Interviewer: One lysine stands out on this target, in a loop beside a patch of exposed greasy side chains. The target is a response regulatory domain-containing protein from bacteria, and the binder is a nanobody.
Target sequence: MPGKILVVDDDPDILDAISMILESQGYTVATARDGIEGLATLKAENPDLMILDLMMPKMDGFAVCKELQDPRWAKYKDIPILILTSVREEASRRRYELETGLELDVDDYVEKPMSPDVLLERVGILIKKRKH
Starting nanobody: QVQLVESGGGLVQAGGSLRLSCAASGRTDDDVGMGWFRQAPGKEREFVAAINLYLDSTYYADSVKGRFTISRDNAKNTVYLQMNSLKPEDTAVYYCAALSNISFFFSESDVAYWGQGTQVTVSS
Where does that lysine sit in the interface?

Designer: It is the target's K58, numbering each chain straight through from its first residue. In the starting model, the binder's V32 in CDR1 packs on it, and N101 and I102 in CDR3 hydrogen-bond to it. Nearby, the binder's L55 and S57 in CDR2 meet the target's E67 and R72, while F104 and F105 in CDR3 lie along a helix carrying R95 and E99. Everything here, poses and outcomes alike, is computed from predicted structures and judged at the binding interface, not measured.

Interviewer: Start with D29→V/S57→F/N101→D, one substitution in each CDR. Does the binder bind the target more or less avidly?

Designer: Much less avidly, by prediction, so the starting design stays the reference. There, D29 only grazes the target's K58, S57 hydrogen-bonds to E67 and R72, and the N101 side chain hydrogen-bonds to K58's backbone. The variant has no reliable placement on the site, so its new contacts can't be read. Phenylalanine can't replace serine's side-chain hydrogen bonds, which may contribute, but the three changes aren't separated.

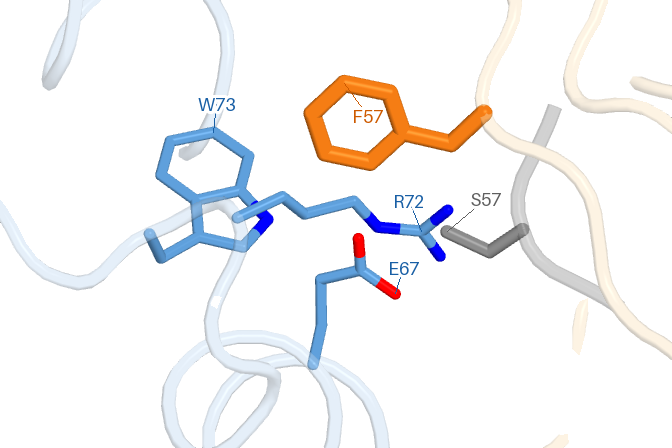
Close-up of S57→F near the target's E67, R72 and W73, with the old side chain gray, the new one orange and the target blue. Only one of the repeated predictions is pictured each time, with dashes for its possible hydrogen bonds; the description keeps to bonds found in a majority of the models.

Interviewer: Now N101→L/F104→Y, both in CDR3. Does this variant outperform the reference at binding?

Designer: Yes, it is predicted to outperform, and both substitutions carry forward. N101's hydrogen bond to the backbone of K58 gives way to L101 packing on the target's K58 and M59. At 104, phenylalanine packs on F62, R95 and E99; tyrosine keeps F62 and E99, and trades R95 for T100. Leucine's greasy contact with M59 plausibly helps, though the pair was changed together.

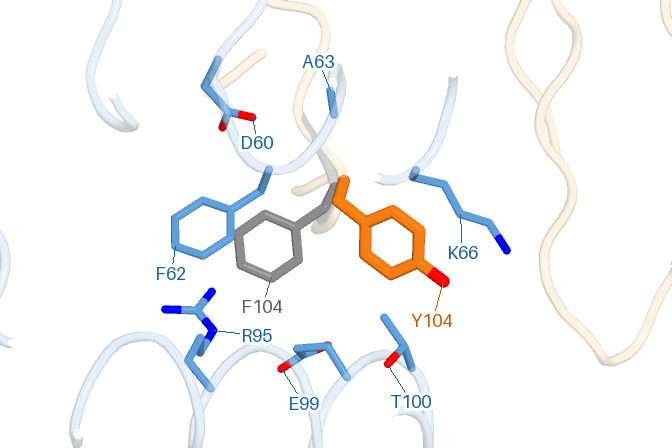
Close-up of F104→Y with the target's F62, R95, E99 and T100 among the residues drawn.

Interviewer: Give me a call on V32→N/Y54→M/L101→E, which touches all three loops: keep, cut, or indifferent?

Designer: Cut; predicted binding worsens by a large margin. In the reference, the binder's V32 packs on the target's I36 and K58, Y54 on I36, and L101 on K58 and M59. With the substitutions, the model can't settle on a binding pose. Glutamate might look suited to a lysine, but it also brings charge to the greasy contact with M59, a possible reason for the loss. No single change can be blamed.

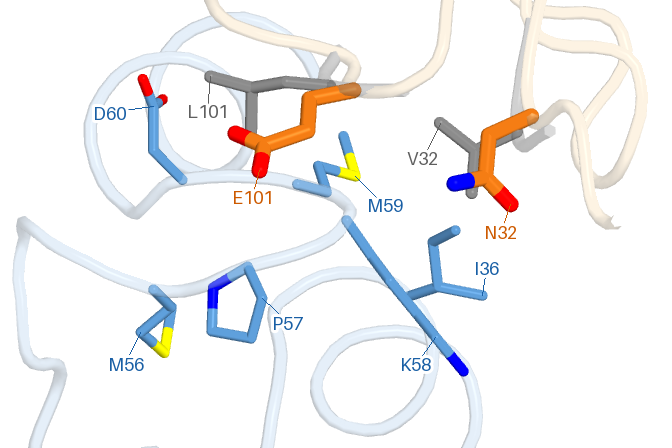
Close-up of L101→E and V32→N around the target's I36, K58 and M59.

Interviewer: Next, D56→G/S103→N, in CDR2 and CDR3. More or less avid?

Designer: Far less avid, the model suggests, and the reference stands. Yet the contacts hardly move. Residue 56 only brushes the target's R72, as aspartate or as glycine, and residue 103 stays at the edge of D60 and A63, as serine or as asparagine. Those contacts don't explain so large a drop, and the two substitutions can't be told apart.

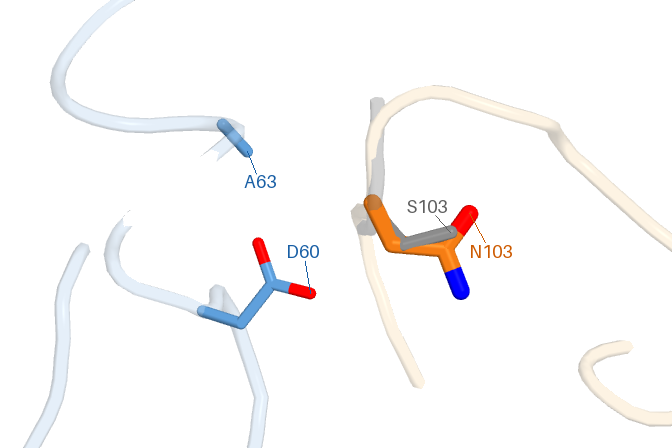
Close-up of S103→N beside the target's D60 and A63.

Interviewer: Then I102→F/Y104→L/F106→P, all in CDR3. Does it outperform the reference?

Designer: Yes, it is expected to outperform, and all three substitutions join the reference. F102 keeps a backbone-to-backbone hydrogen bond with the target's K58, but loses the one to D60 and the packing on M59 that I102 had. L104 still packs on F62, and exchanges E99 and T100 for A63, K66 and Y96. Residue 106 has no steady contact either way. Elsewhere, the binder's Y59 now packs on and hydrogen-bonds to E99, and S103 hydrogen-bonds to D60. Leucine's fit among greasy residues may help, but the gain belongs to the set.

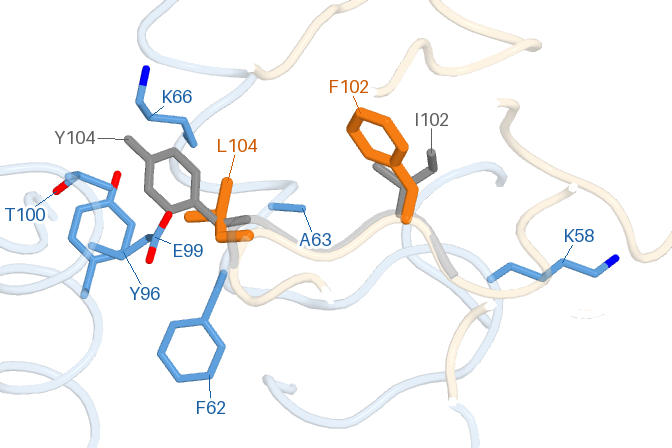
Close-up of Y104→L and I102→F with the target's K58, F62, A63, K66 and Y96 among the residues drawn.

Interviewer: What's your call on S57→R/F102→T/S103→K: keep, cut, or indifferent?

Designer: Cut; binding is predicted to fall sharply. The reference has S57 hydrogen-bonded to the target's E67 and R72, F102 joined through its backbone to K58, and S103 hydrogen-bonded to D60. None of this can be traced in the variant, whose pose is unreliable. Arginine at 57 puts a second positive charge near R72, which may hurt despite E67 close by. The three effects remain tangled.

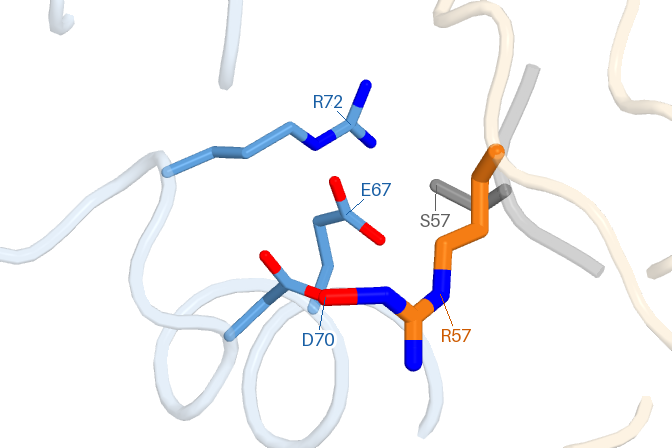
Close-up of S57→R near the target's E67, D70 and R72.

Interviewer: Consider V32→S/Y54→P/L104→D, again one in each CDR. Does the binder hold the target more or less avidly?

Designer: Much less avidly, according to the prediction, so nothing carries forward. In the reference, V32 packs on the target's K58, Y54 on I36, and L104 on F62, A63, K66 and Y96. The variant gives no dependable pose. Aspartate at 104 would bring a charge to a largely greasy surface, a likely handicap even with K66 nearby, but the other two changes could matter as well.

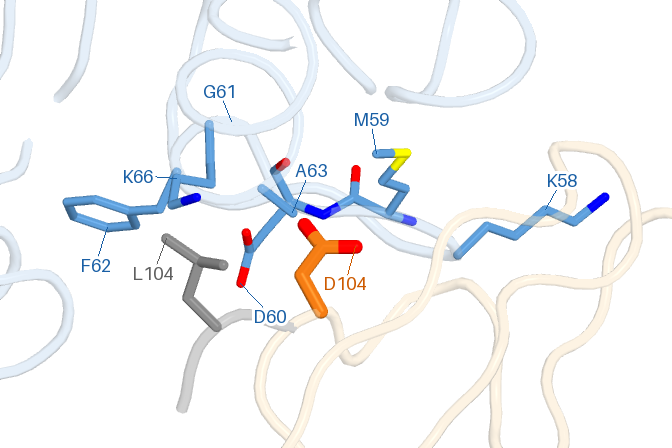
Close-up of L104→D, with the variant laid onto the earlier design's pose, near the target's F62, A63 and K66.

Interviewer: Take L55→N/S100→D, in CDR2 and CDR3. Does this variant outperform the reference?

Designer: No, it is predicted to underperform badly. L55 packs on the target's M59 and E67, and its backbone hydrogen-bonds to R72. N55 keeps that backbone bond and adds a hydrogen bond to E67, but gives up the packing. Residue 100 merely skims K58 before and after. V32 gains I36, while Y59 no longer packs on E99. Swapping a greasy side chain for a polar one beside M59 may be the cost, though S100→D came along with it.

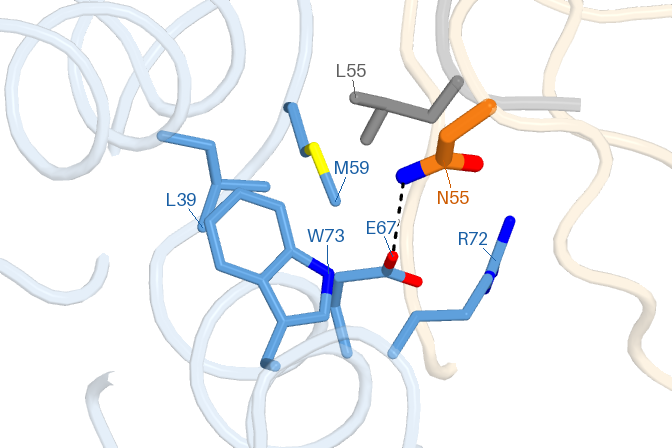
Close-up of L55→N with the target's M59, E67 and R72 among the residues drawn.

Interviewer: And L55→M/S57→G, both in CDR2: keep, cut, or indifferent?

Designer: Cut; modelled binding worsens, though not drastically. M55 leaves M59 but reaches the target's I36, L39 and W73, while keeping E67 and the backbone hydrogen bond to R72. Glycine at 57 has no side chain to hydrogen-bond with E67 and R72, so it only skirts them. That loss may outweigh methionine's wider packing, but the pair doesn't isolate it.

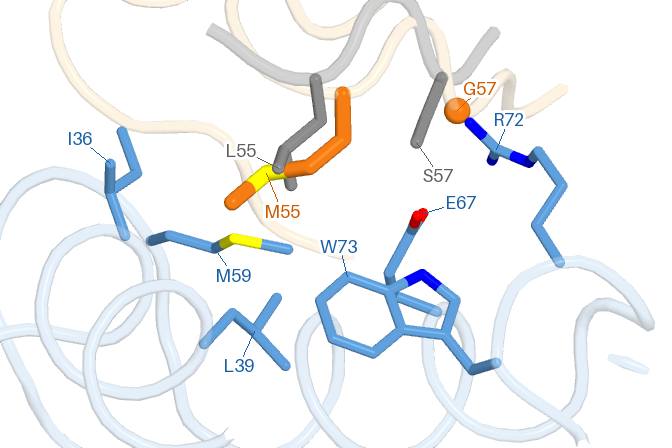
Close-up of L55→M and S57→G near the target's I36, L39, E67, R72 and W73.

Interviewer: Now S103→N/L104→I, neighbours in CDR3. More or less avid?

Designer: Far less avid, by prediction. I104 keeps all of L104's contacts, with the target's F62, A63, K66 and Y96, and adds T100. N103 loses serine's hydrogen bond to D60, and Y59 loses both its packing on and its hydrogen bond to E99. Those lost polar contacts may explain part of the drop, but which substitution causes it is unclear.

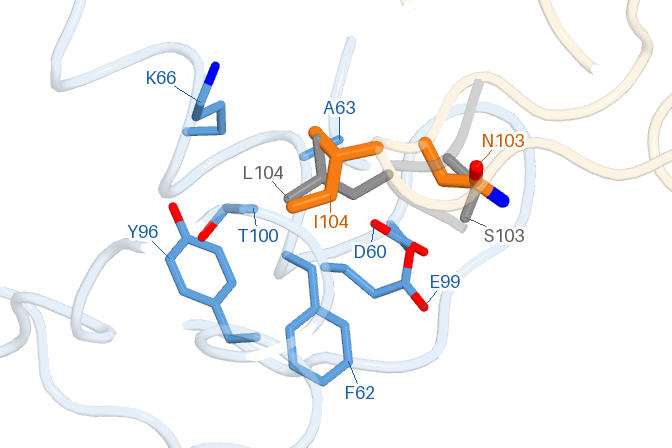
Close-up of L104→I and S103→N with the target's D60, F62, A63, K66 and Y96 among the residues drawn.

Interviewer: How about Y54→S/Y59→Q/S100→P? Does it outperform the reference?

Designer: No, the two are predicted to perform alike, and the reference is kept. S54 still packs on the target's I36. Q59 holds the hydrogen bond to E99 but drops tyrosine's packing there, and P100 stays at the margin of K58, as serine did. L104 picks up E99 and T100. Keeping the polar link to E99 may help explain the level result, though offsetting effects are possible.

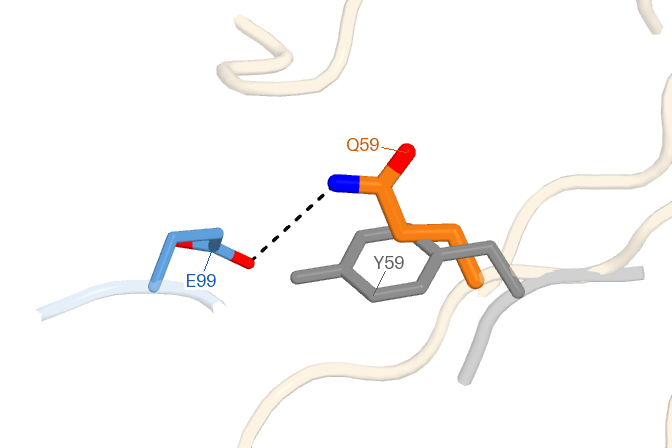
Close-up of Y59→Q beside the target's E99.

Interviewer: Your call on D30→Y/Y59→K/F105→K, one in each CDR: keep, cut, or indifferent?

Designer: Cut; binding is expected to drop steeply. D30 skims the target's K58, and Y30 touches nothing steadily. K59 loses both of tyrosine's contacts with E99. F105 packs on F62, R95 and E99, whereas K105 only grazes E99. V32 gains I36 and L104 gains T100, but L101 loses M59 and S103 its hydrogen bond to D60. A lysine near R95 may be repelled, one possible factor among several.

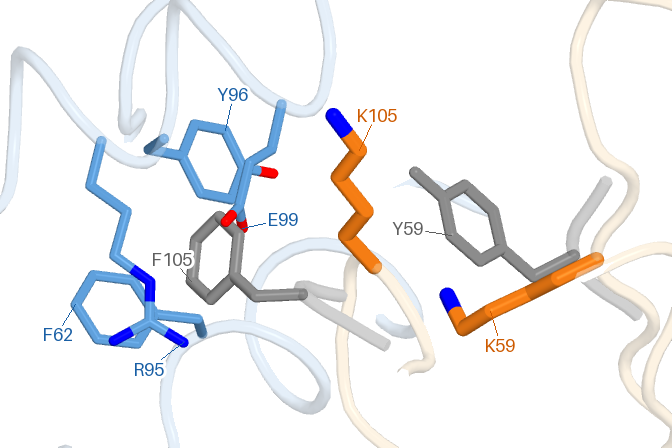
Close-up of F105→K and Y59→K near the target's F62, R95, Y96 and E99.

Interviewer: Next is D31→T/S100→D, in CDR1 and CDR3. More or less avid?

Designer: More avid, it seems from the prediction, and both substitutions enter the reference. Residue 31 has no steady contact with the target before or after, and residue 100 stays at the fringe of K58. The contacts don't explain the gain, and the two changes aren't tested apart.

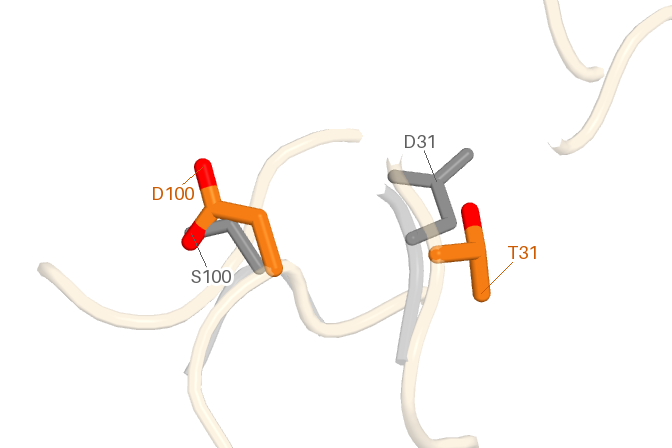
Close-up of S100→D and D31→T, where no target residue is close enough to be drawn.

Interviewer: Then V32→S/D56→Y/F105→Q, spread over the three loops. Does it outperform the reference?

Designer: No, it is predicted to fall well short. V32 packs on the target's K58, D56 makes no steady contact, and F105 packs on F62, R95 and E99. The variant can't be placed with any confidence. Polar glutamine is a poor stand-in for an aromatic ring against F62, which may contribute, but the changes are confounded.

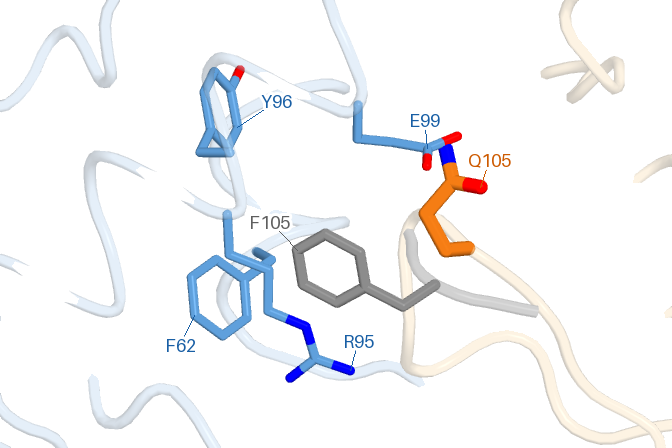
Close-up of F105→Q, with the variant laid onto the earlier design's pose, near the target's F62, R95, Y96 and E99.

Interviewer: What about F102→Y/L104→F, both in CDR3: keep, cut, or indifferent?

Designer: Cut; predicted binding is far worse. Y102 keeps the backbone hydrogen bond to the target's K58 but loses the one to D60. F104 retains L104's packing on F62, K66, Y96, E99 and T100, and adds A63; Y59 also gains K66. With so much contact preserved, the size of the fall isn't explained.

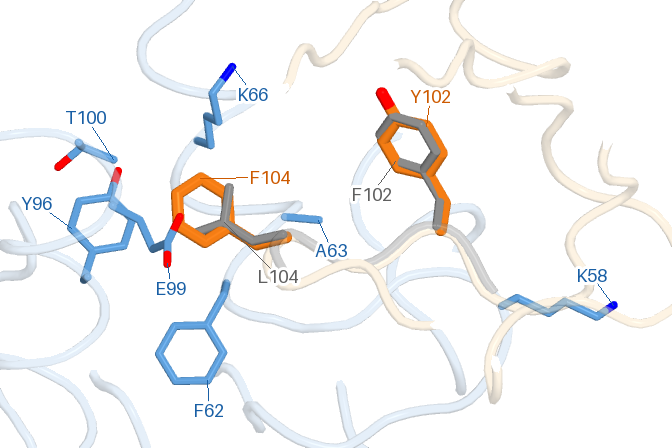
Close-up of L104→F and F102→Y with the target's K58, F62, K66, Y96 and E99 among the residues drawn.

Interviewer: And D100→E/L101→S/F105→R, also in CDR3. More or less avid?

Designer: Less avid, the prediction says, so the reference holds. E100 skims the target's K58 just as D100 does. S101 keeps K58 but loses P57 and M59, and R105 gives up F62 and R95, barely reaching E99. New contacts appear: V32 with I36, L55 with L39, and a hydrogen bond from S103 to R95. They don't make up the difference, perhaps because greasy packing is lost at 101 and 105 together.

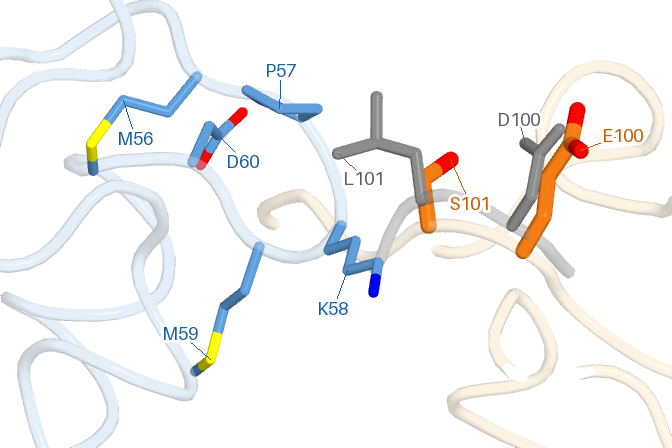
Close-up of L101→S and D100→E near the target's P57, K58 and M59.

Interviewer: Which design is the overall best?

Designer: The reference that includes D31→T/S100→D, predicted to be far better than the start. It also carries N101→L, I102→F, F104→L and F106→P.
Final nanobody: QVQLVESGGGLVQAGGSLRLSCAASGRTDDTVGMGWFRQAPGKEREFVAAINLYLDSTYYADSVKGRFTISRDNAKNTVYLQMNSLKPEDTAVYYCAALDLFSLFPSESDVAYWGQGTQVTVSS

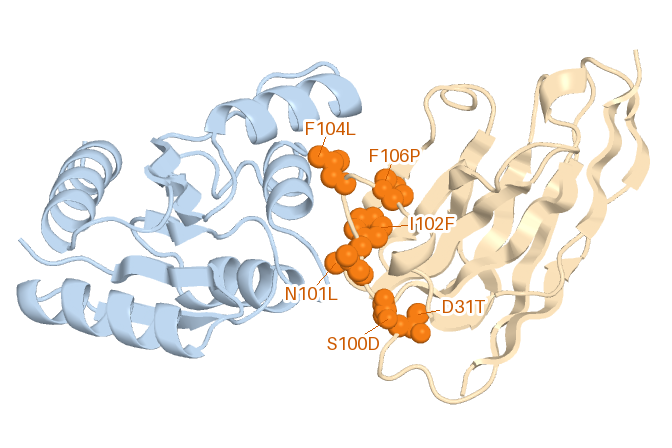
The whole final complex, with the target pale blue, the binder pale orange, and the side chains that differ from the start as orange spheres.

Interviewer: So what does this target want from a binder?

Designer: The predictions favor a greasy CDR3 flanked by small polar anchors. At 101, leucine suits the target's P57, K58 and M59; variants with aspartate, glutamate or serine there all fare worse. At 104, leucine suits the surface around F62 and Y96. Aspartate looks risky, and shape may matter too, since the isoleucine and phenylalanine variants also drop. At 105, keep phenylalanine against F62, R95 and E99; lysine, glutamine and arginine all appear in losing sets.

In CDR2, leucine at 55 and serine at 57 look worth keeping for M59, E67 and R72. At 103, serine can hydrogen-bond to D60, and variants with asparagine or lysine there do badly. V32 is best left on K58, while 54 and 59 seem more forgiving: serine and glutamine pass there together. Avoid putting charge into the greasy patch or giving up the small polar contacts. Most of these substitutions were tested in company, so each is a lean, not a proof.